The target was an ABM domain-containing protein from Pseudomonadaceae.

Target sequence: MQYAEEIHTAIRFAFDPERRQALLEGLAPRLAACLASHQGLLESSLEVGTDGDWLVQRSRWRSPQAAHQALGDGSCGAQLLGEAIWRYGARSVWFE

Starting nanobody (VHH), numbered sequentially along the chain: QVQLQESGGGLVQAGGSLRLSCAASGRTDNIDGMGWFRQAPGKEREFVAAIDWSSGSTKYVDSVKGRFTISRDNSKNTVYLEMNSLKPEDTAVYYCGAKTLDILSPFKGRLEIYWGQGTQVTVSS

Here is the predicted structure of the unmutated complex.
Amino acid sequence: MQYAEEIHTAIRFAFDPERRQALLEGLAPRLAACLASHQGLLESSLEVGTDGDWLVQRSRWRSPQAAHQALGDGSCGAQLLGEAIWRYGARSVWFE
Amino acid sequence: QVQLQESGGGLVQAGGSLRLSCAASGRTDNIDGMGWFRQAPGKEREFVAAIDWSSGSTKYVDSVKGRFTISRDNSKNTVYLEMNSLKPEDTAVYYCGAKTLDILSPFKGRLEIYWGQGTQVTVSS
């Protein structure tokens, strides 16, 4: 039986100042709810840029498989990253 | 980098039709989807329609469902918006958008949006 290794993910959203409210009030709560619906999530927090041009969602996961379930193809996380662009007007999304 | 060129805008009477085109050039191998947005005077830019590049799955804002059709030609890196039953409320500058996806490793990557310059659509009553 192979030991599951905890991993960390970070999702950074960059946007113009006029989109800040849409991302903070629209996207961020939906992303938090999506991540929290997965049992493999151990910890998550949202960091907001003091200059107002970015957000970072940082999460700790029980295993790489748990992170993939939440953020991989077909997941609510993947859908929300695309919506950050189309619906909420982010210029870019970095994830690592 | 992706460059986008819109065409097909113009003046049309209510009830009429227009077909918009948007060709992508530059680095196009990482296009993940393309879509259309519009901005009427005094309003924020709003989503109209998008198409997923690999699956062809489409999304529309409710106000255009049944009247507008988005389609693609992957071989030409071009997206189309067929606009039928046009209303004065559809008057706006229409912008093409291209969403790119770069995967660097299993959990590392980047999504970005690129915009065209816009094409004017005016629907007279």

All structures were computer models, and their effects on binding were predicted rather than measured.

## Variant 1

Introduced into the starting design, the first baseline, G35->D and L101->V produced a large predicted loss in binding. Binder G35, in CDR1, had grazed target W86, while L101, in CDR3, had rested against target F95. The variant could not be placed reliably on the target. A charge beside the tryptophan or a shorter reach toward F95 may have been responsible.

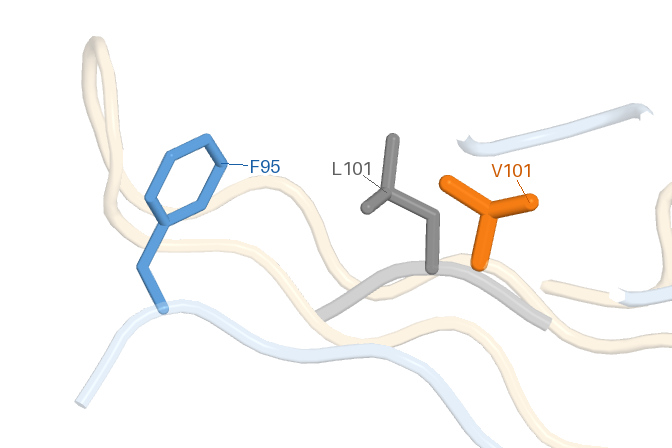
L101->V near target F95, with the old side chain gray, the new one orange and target residues blue. The close-ups each come from a single predicted structure, whose polar contacts are dashed; the text counts only contacts that most of the models share.

## Variant 2

Upon K99->R and R110->Y, both in CDR3, the complex was predicted to form far less readily. K99 had lain against I85 and W86 on a target helix, and R110 against W94 on a target strand. No dependable binding arrangement emerged, and the old contacts did not explain why.

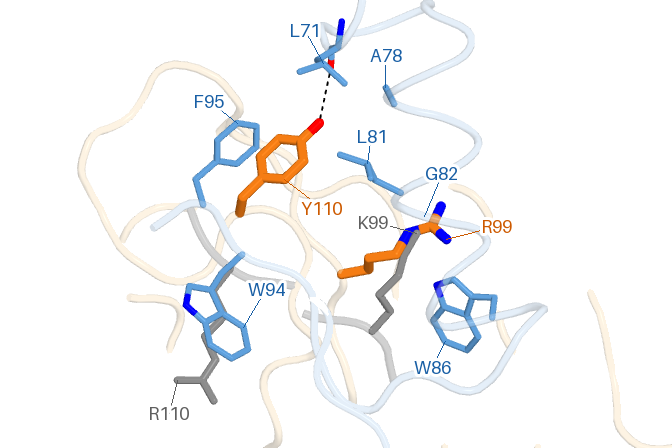
R110->Y and K99->R, with target residues including G82, W86 and W94.

## Variant 3

With G97->S and L101->Y engineered into CDR3, the target was expected to find the binder a much looser partner. G97 had only brushed target W86, and L101 had met target F95. Both edits added bulk and a hydroxyl near aromatic rings, but the model was too uncertain to show whether either interfered.

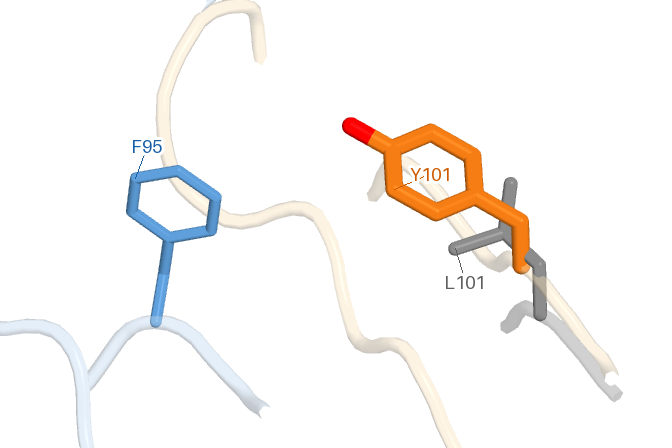
L101->Y beside target F95.

## Variant 4

P106->E and F107->L in CDR3 were a probable improvement in predicted binding. P106 had made no consistent contact, whereas E106 just reached target H68. F107 had touched target I7, P64, A67 and H68, with a backbone hydrogen bond to E96. L107 gave up I7, P64 and that bond, settling against A67, H68 and L71. Leucine may have fitted this helix face better, or removing proline may have relaxed the loop. Both edits entered the baseline.

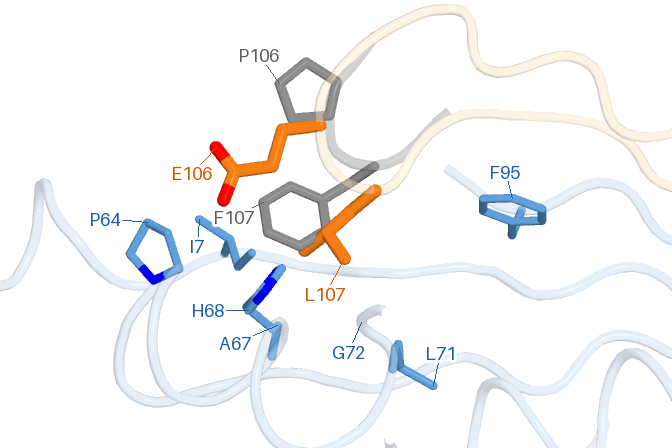
F107->L and P106->E, with target residues including A67, H68 and L71.

## Variant 5

Adding L101->Y and L111->K to the new baseline caused a large loss in predicted binding, with no trustworthy placement. Besides replacing the leucine against target F95, the variant altered CDR3 residue L111, which had nestled against target L81 and V93 and hydrogen-bonded to the V93 backbone. Burying lysine there would probably be costly, although Y101 had also appeared in an earlier losing variant.

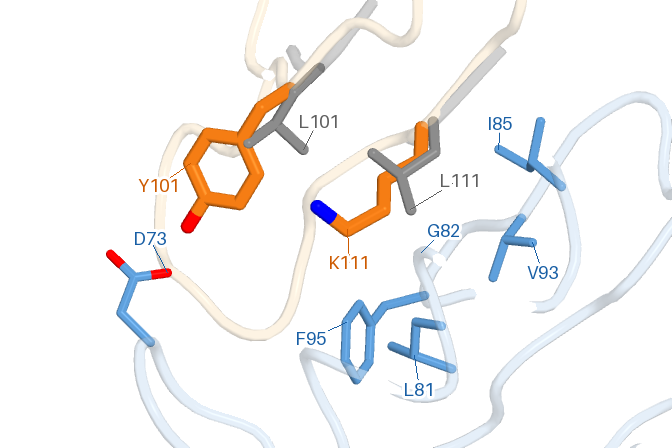
L111->K and L101->Y, with target residues including L81, V93 and F95.

## Variant 6

After M34->F in CDR1 and G97->L in CDR3, the modelled complex formed far less readily. Both original residues had been at the fringe of target W86, and the new contacts could not be established. These positions usually lie in or beside the nanobody's core, so larger side chains may have disturbed the binder itself.

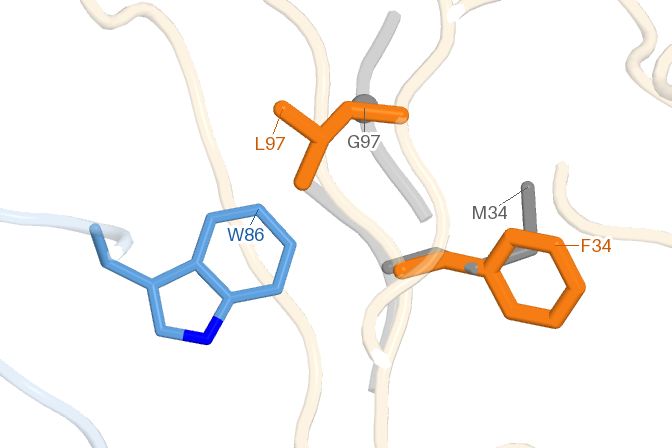
G97->L and M34->F near target W86.

## Variant 7

Given D102->L and R110->K in CDR3, the binder became a tighter predicted partner for the target. Position 102 had no lasting target contact before or after, and K110 leaned on target W94 as arginine had. The contacts therefore left the gain unexplained. Both edits were carried forward.

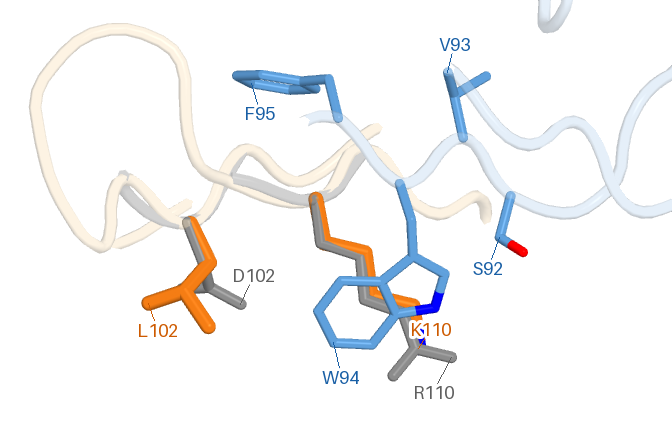
R110->K and D102->L, with target S92, V93, W94 and F95.

## Variant 8

K99->R and K110->Y were a likely improvement in computed binding, and both joined the baseline. R99 kept lysine's contacts with target I85 and W86, and also reached G82 and hydrogen-bonded to its backbone, a role suited to arginine's long, donor-rich side chain. Y110 extended the W94 contact to target S92, plausibly by covering more of the strand with its ring.

The same residues had fared very poorly in variant 2, before positions 102, 106 and 107 changed. Their value apparently depended on the surrounding loop.

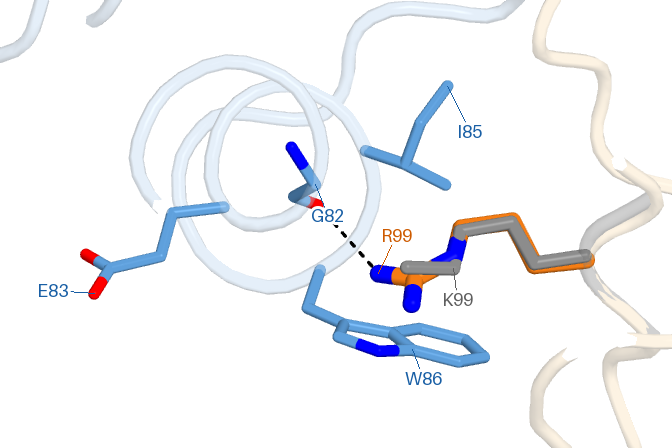
K99->R beside target G82, E83, I85 and W86.

## Variant 9

In this baseline, L107->D and L111->Y produced a large predicted loss in binding. D107 left target A67, H68 and L71 and only skimmed F95 and E96. Y111 retained the L81 and V93 contacts and the backbone bond, and added target I85 and F95. Those additions did not rescue the variant, which suggested that losing leucine's nonpolar contact with the helix was costly, though tyrosine might also have crowded its site.

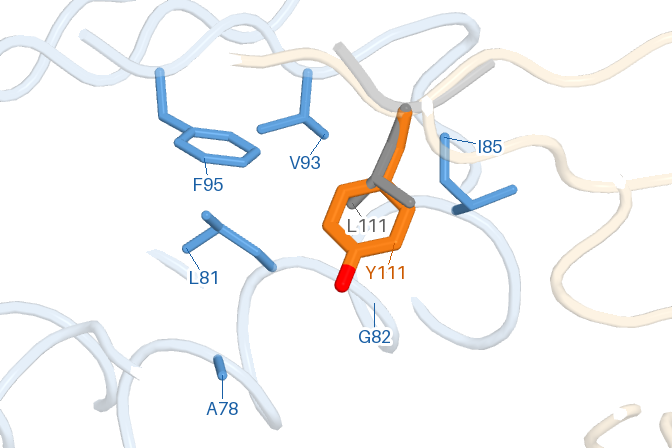
L111->Y, with target residues including L81, I85, V93 and F95.

## Variant 10

Upon L107->A and G109->Y, both in CDR3, the complex was expected to form much less readily. A107 lost the target helix, retaining only a faint touch on F95 and E96. Y109 preserved glycine's backbone hydrogen bond with target F95 and laid its ring against L81 and F95.

Elsewhere, binder K108 gained a salt bridge with E96 and binder E112 met S92. However, binder R99, L101 and L111 lost their packing against target G82, F95 and L81, respectively. The tyrosine may have displaced its neighbors.

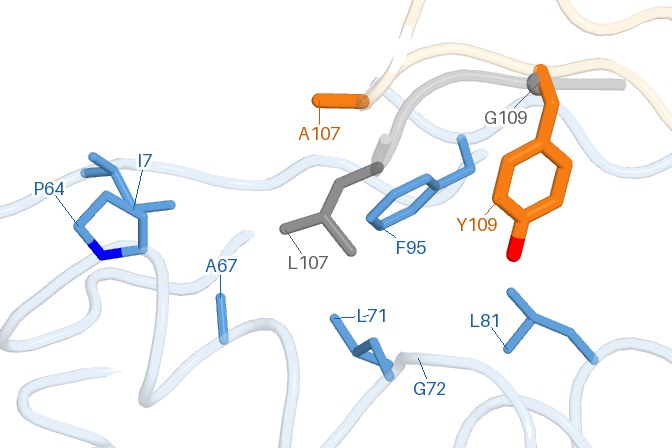
L107->A and G109->Y, with target residues including A67, L71, L81 and F95.

## Variant 11

With G35->N and L107->T built in, the target was predicted to find the binder a far looser partner. N35 made fuller contact with target W86 than glycine had, but the binder shifted and its R99 no longer rested against target G82. T107, like aspartate and alanine before it, traded A67, H68 and L71 for marginal contact with F95 and E96. Short side chains seemed unable to hold that helix.

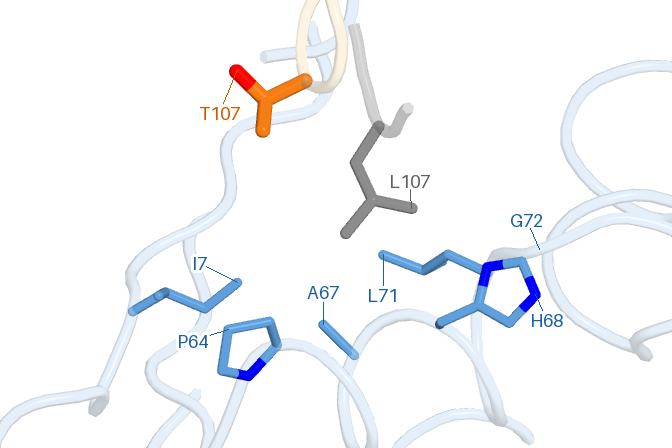
L107->T, with target residues including A67, H68 and L71.

## Variant 12

S55->G in CDR2 and S105->G in CDR3 were a probable gain for modelled binding. Neither position touched the target consistently, as serine or as glycine, but binder framework residue F47 gained contact with target R87. Added backbone freedom may have let the binder settle differently, though this was only an inference. Both glycines stayed in the baseline.

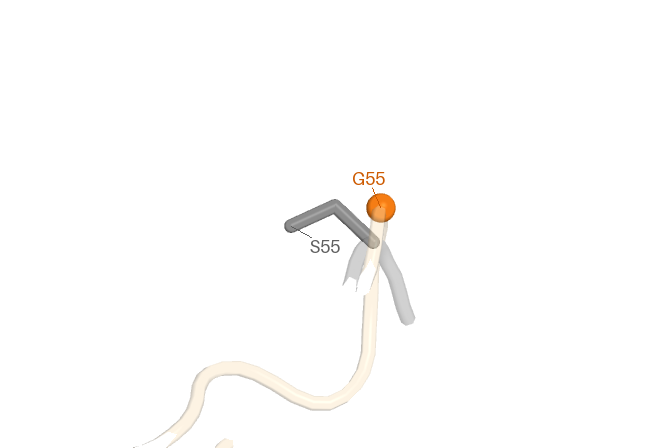
S55->G, with no target residue close enough to be drawn.

## Variant 13

Introduced together, G35->R and L107->F brought a large drop in predicted binding. G35 had skirted target W86 and L107 had engaged A67, H68 and L71, but the variant found no convincing position. Phenylalanine at 107 had been compatible with the starting complex, so the bulky, charged R35 was the stronger suspect.

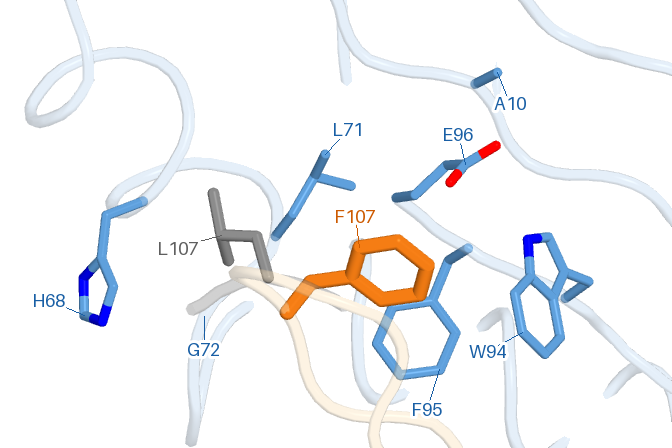
L107->F laid onto the baseline's pose, with target residues including H68, L71 and F95.

## Variant 14

Following Y110->H and L111->G, the predicted complex formed far less readily, and its geometry was uncertain. Y110 had covered target S92 and W94, while L111 had filled the space by L81 and V93. Glycine removed that nonpolar side chain and may have loosened the backbone pairing with V93. The smaller histidine's share could not be separated.

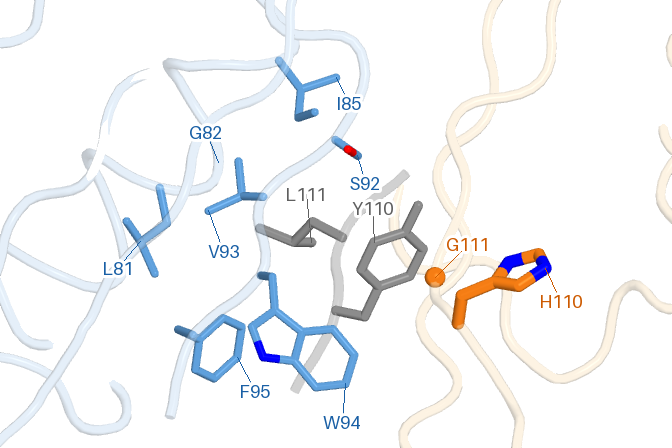
L111->G and Y110->H laid onto the baseline's pose, with target residues including L81, V93 and W94.

## Variant 15

Carrying G33->V in CDR1 and K108->R in CDR3, the binder was a much looser partner by prediction. V33 pressed against target W86, which glycine had hardly reached, and R108 lay against target E96 as lysine had. Binder E112 gained contact with S92, while binder F47 lost R87. These modest changes did not account for so large a loss, though valine may have crowded the tryptophan.

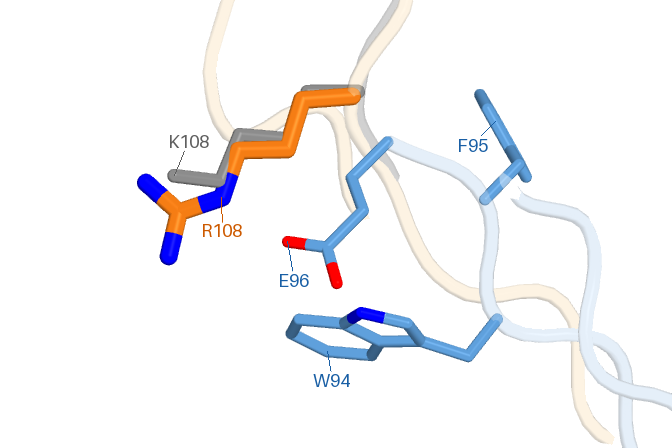
K108->R near target W94, F95 and E96.

## Variant 16

L104->H and E112->T in CDR3 were a probable impairment of predicted binding. L104 had sat against target W94, a contact that histidine did not maintain. E112 had glanced off target R91 and S92, whereas T112 hydrogen-bonded to the R91 backbone. The new bond apparently did not repay the loss of nonpolar contact or of glutamate's charge near R91.

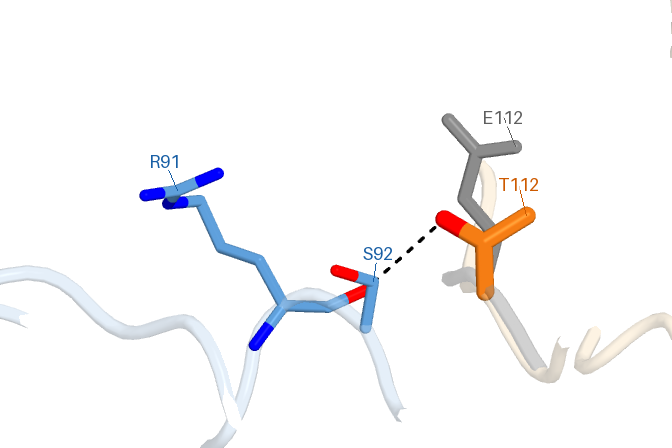
E112->T beside target R91 and S92.

## Variant 17

Placed in the baseline, R99->K and L104->F produced a predicted loss in binding. K99 still touched target I85 and W86 but lacked arginine's contact and hydrogen bond with G82. F104 kept leucine's contact with target W94, and binder F47 lost R87. The result fitted a preference for arginine in this version of the loop, although phenylalanine could have contributed.

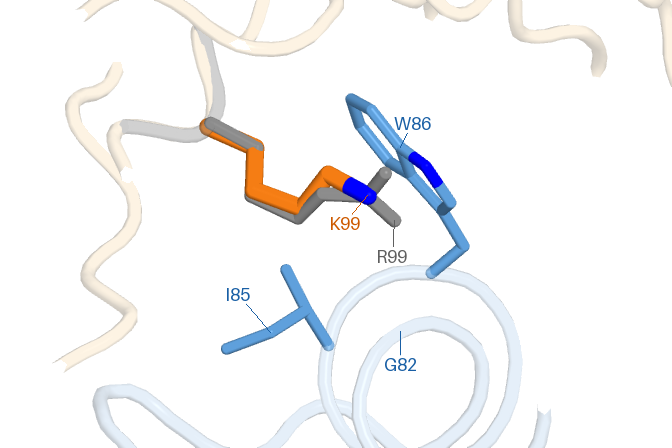
R99->K beside target G82, I85 and W86.

## Variant 18

Upon R99->G and L111->Y, the complex was computed to form much less readily and had no credible arrangement. Glycine removed the side chain that had spanned target G82, I85 and W86, while tyrosine enlarged the one facing L81 and V93. Y111 had still allowed a defined interface in variant 9, which hinted that stripping position 99 mattered.

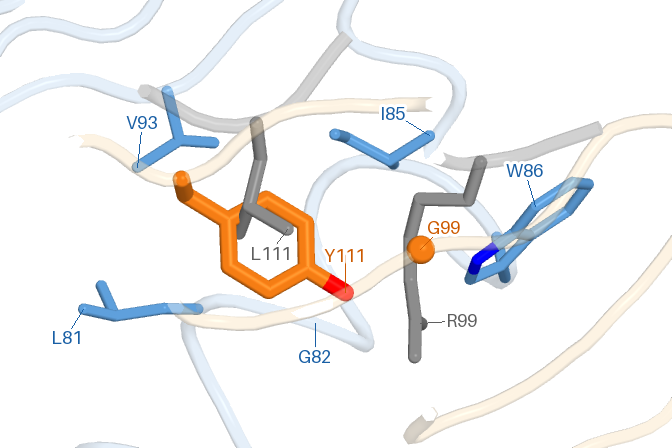
L111->Y and R99->G, with target L81, G82, I85, W86 and V93.

## Variant 19

With Y110->W and L111->T engineered in, the target was expected to find the binder a far looser partner. Nothing could be said securely about what replaced the contacts of Y110 with target S92 and W94, or of L111 with L81 and V93. Every replacement of L111 had now accompanied a large loss, suggesting a close fit for leucine, though always alongside another edit.

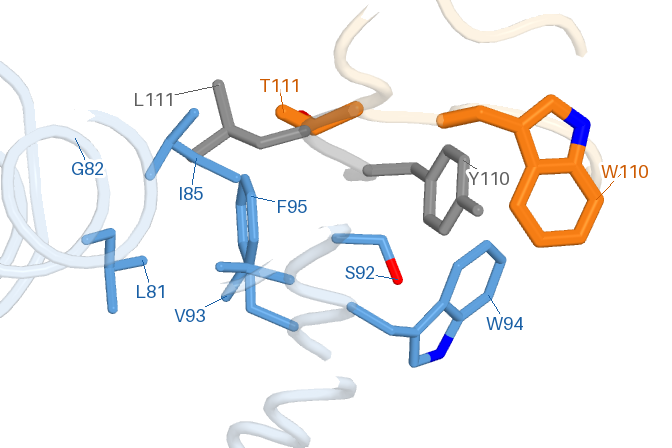
Y110->W and L111->T laid onto the baseline's pose, with target residues including L81, S92, V93 and W94.

## Final design and the target's preferences

Variant 12 was the best design overall, with a confidently modelled interface and far better predicted binding than the start. It carried S55->G, K99->R, D102->L, S105->G, P106->E, F107->L and R110->Y.

Final sequence: QVQLQESGGGLVQAGGSLRLSCAASGRTDNIDGMGWFRQAPGKEREFVAAIDWSGGSTKYVDSVKGRFTISRDNSKNTVYLEMNSLKPEDTAVYYCGARTLLILGELKGYLEIYWGQGTQVTVSS

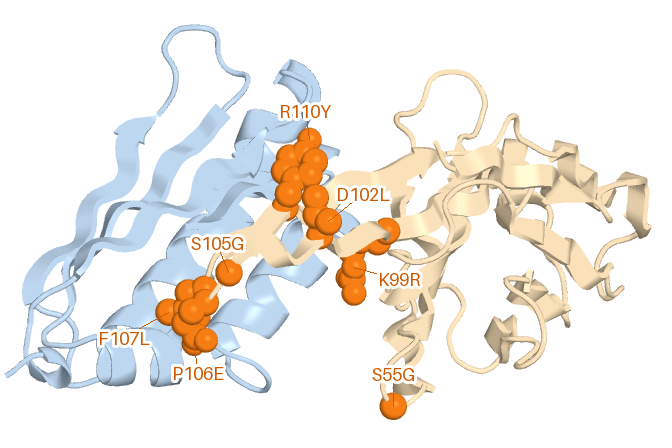
The whole final complex, with the target pale blue, the binder pale orange and side chains that differ from the start as orange spheres.

The predictions favored a CDR3 that paired with the target's strand, through backbone hydrogen bonds from binder G109, L111 and I113 to target F95, V93 and R91. Around that pairing they favored nonpolar or aromatic side chains: L111 against target L81 and V93, I113 against I85 and W86, L101 against F95, and L104 and Y110 against W94.

On the target's helices, the models favored leucine at binder 107 for A67, H68 and L71, beside E106, which hydrogen-bonded to H68 in the final model. Arginine at 99, reaching the G82 backbone, was favored once the loop had changed. Binder F37, F47, A50 and K59 also surrounded target W86, and framework E44 formed a salt bridge with target R19.

Because edits came in pairs, single-position preferences remained inferences. The predictions argued against short side chains at 107, replacing L101 or L111, removing the side chain at 99, and enlarging binder G33, M34, G35 or G97 near W86, or G109 on the strand. They favored keeping the established nonpolar contacts over trading them for new ones.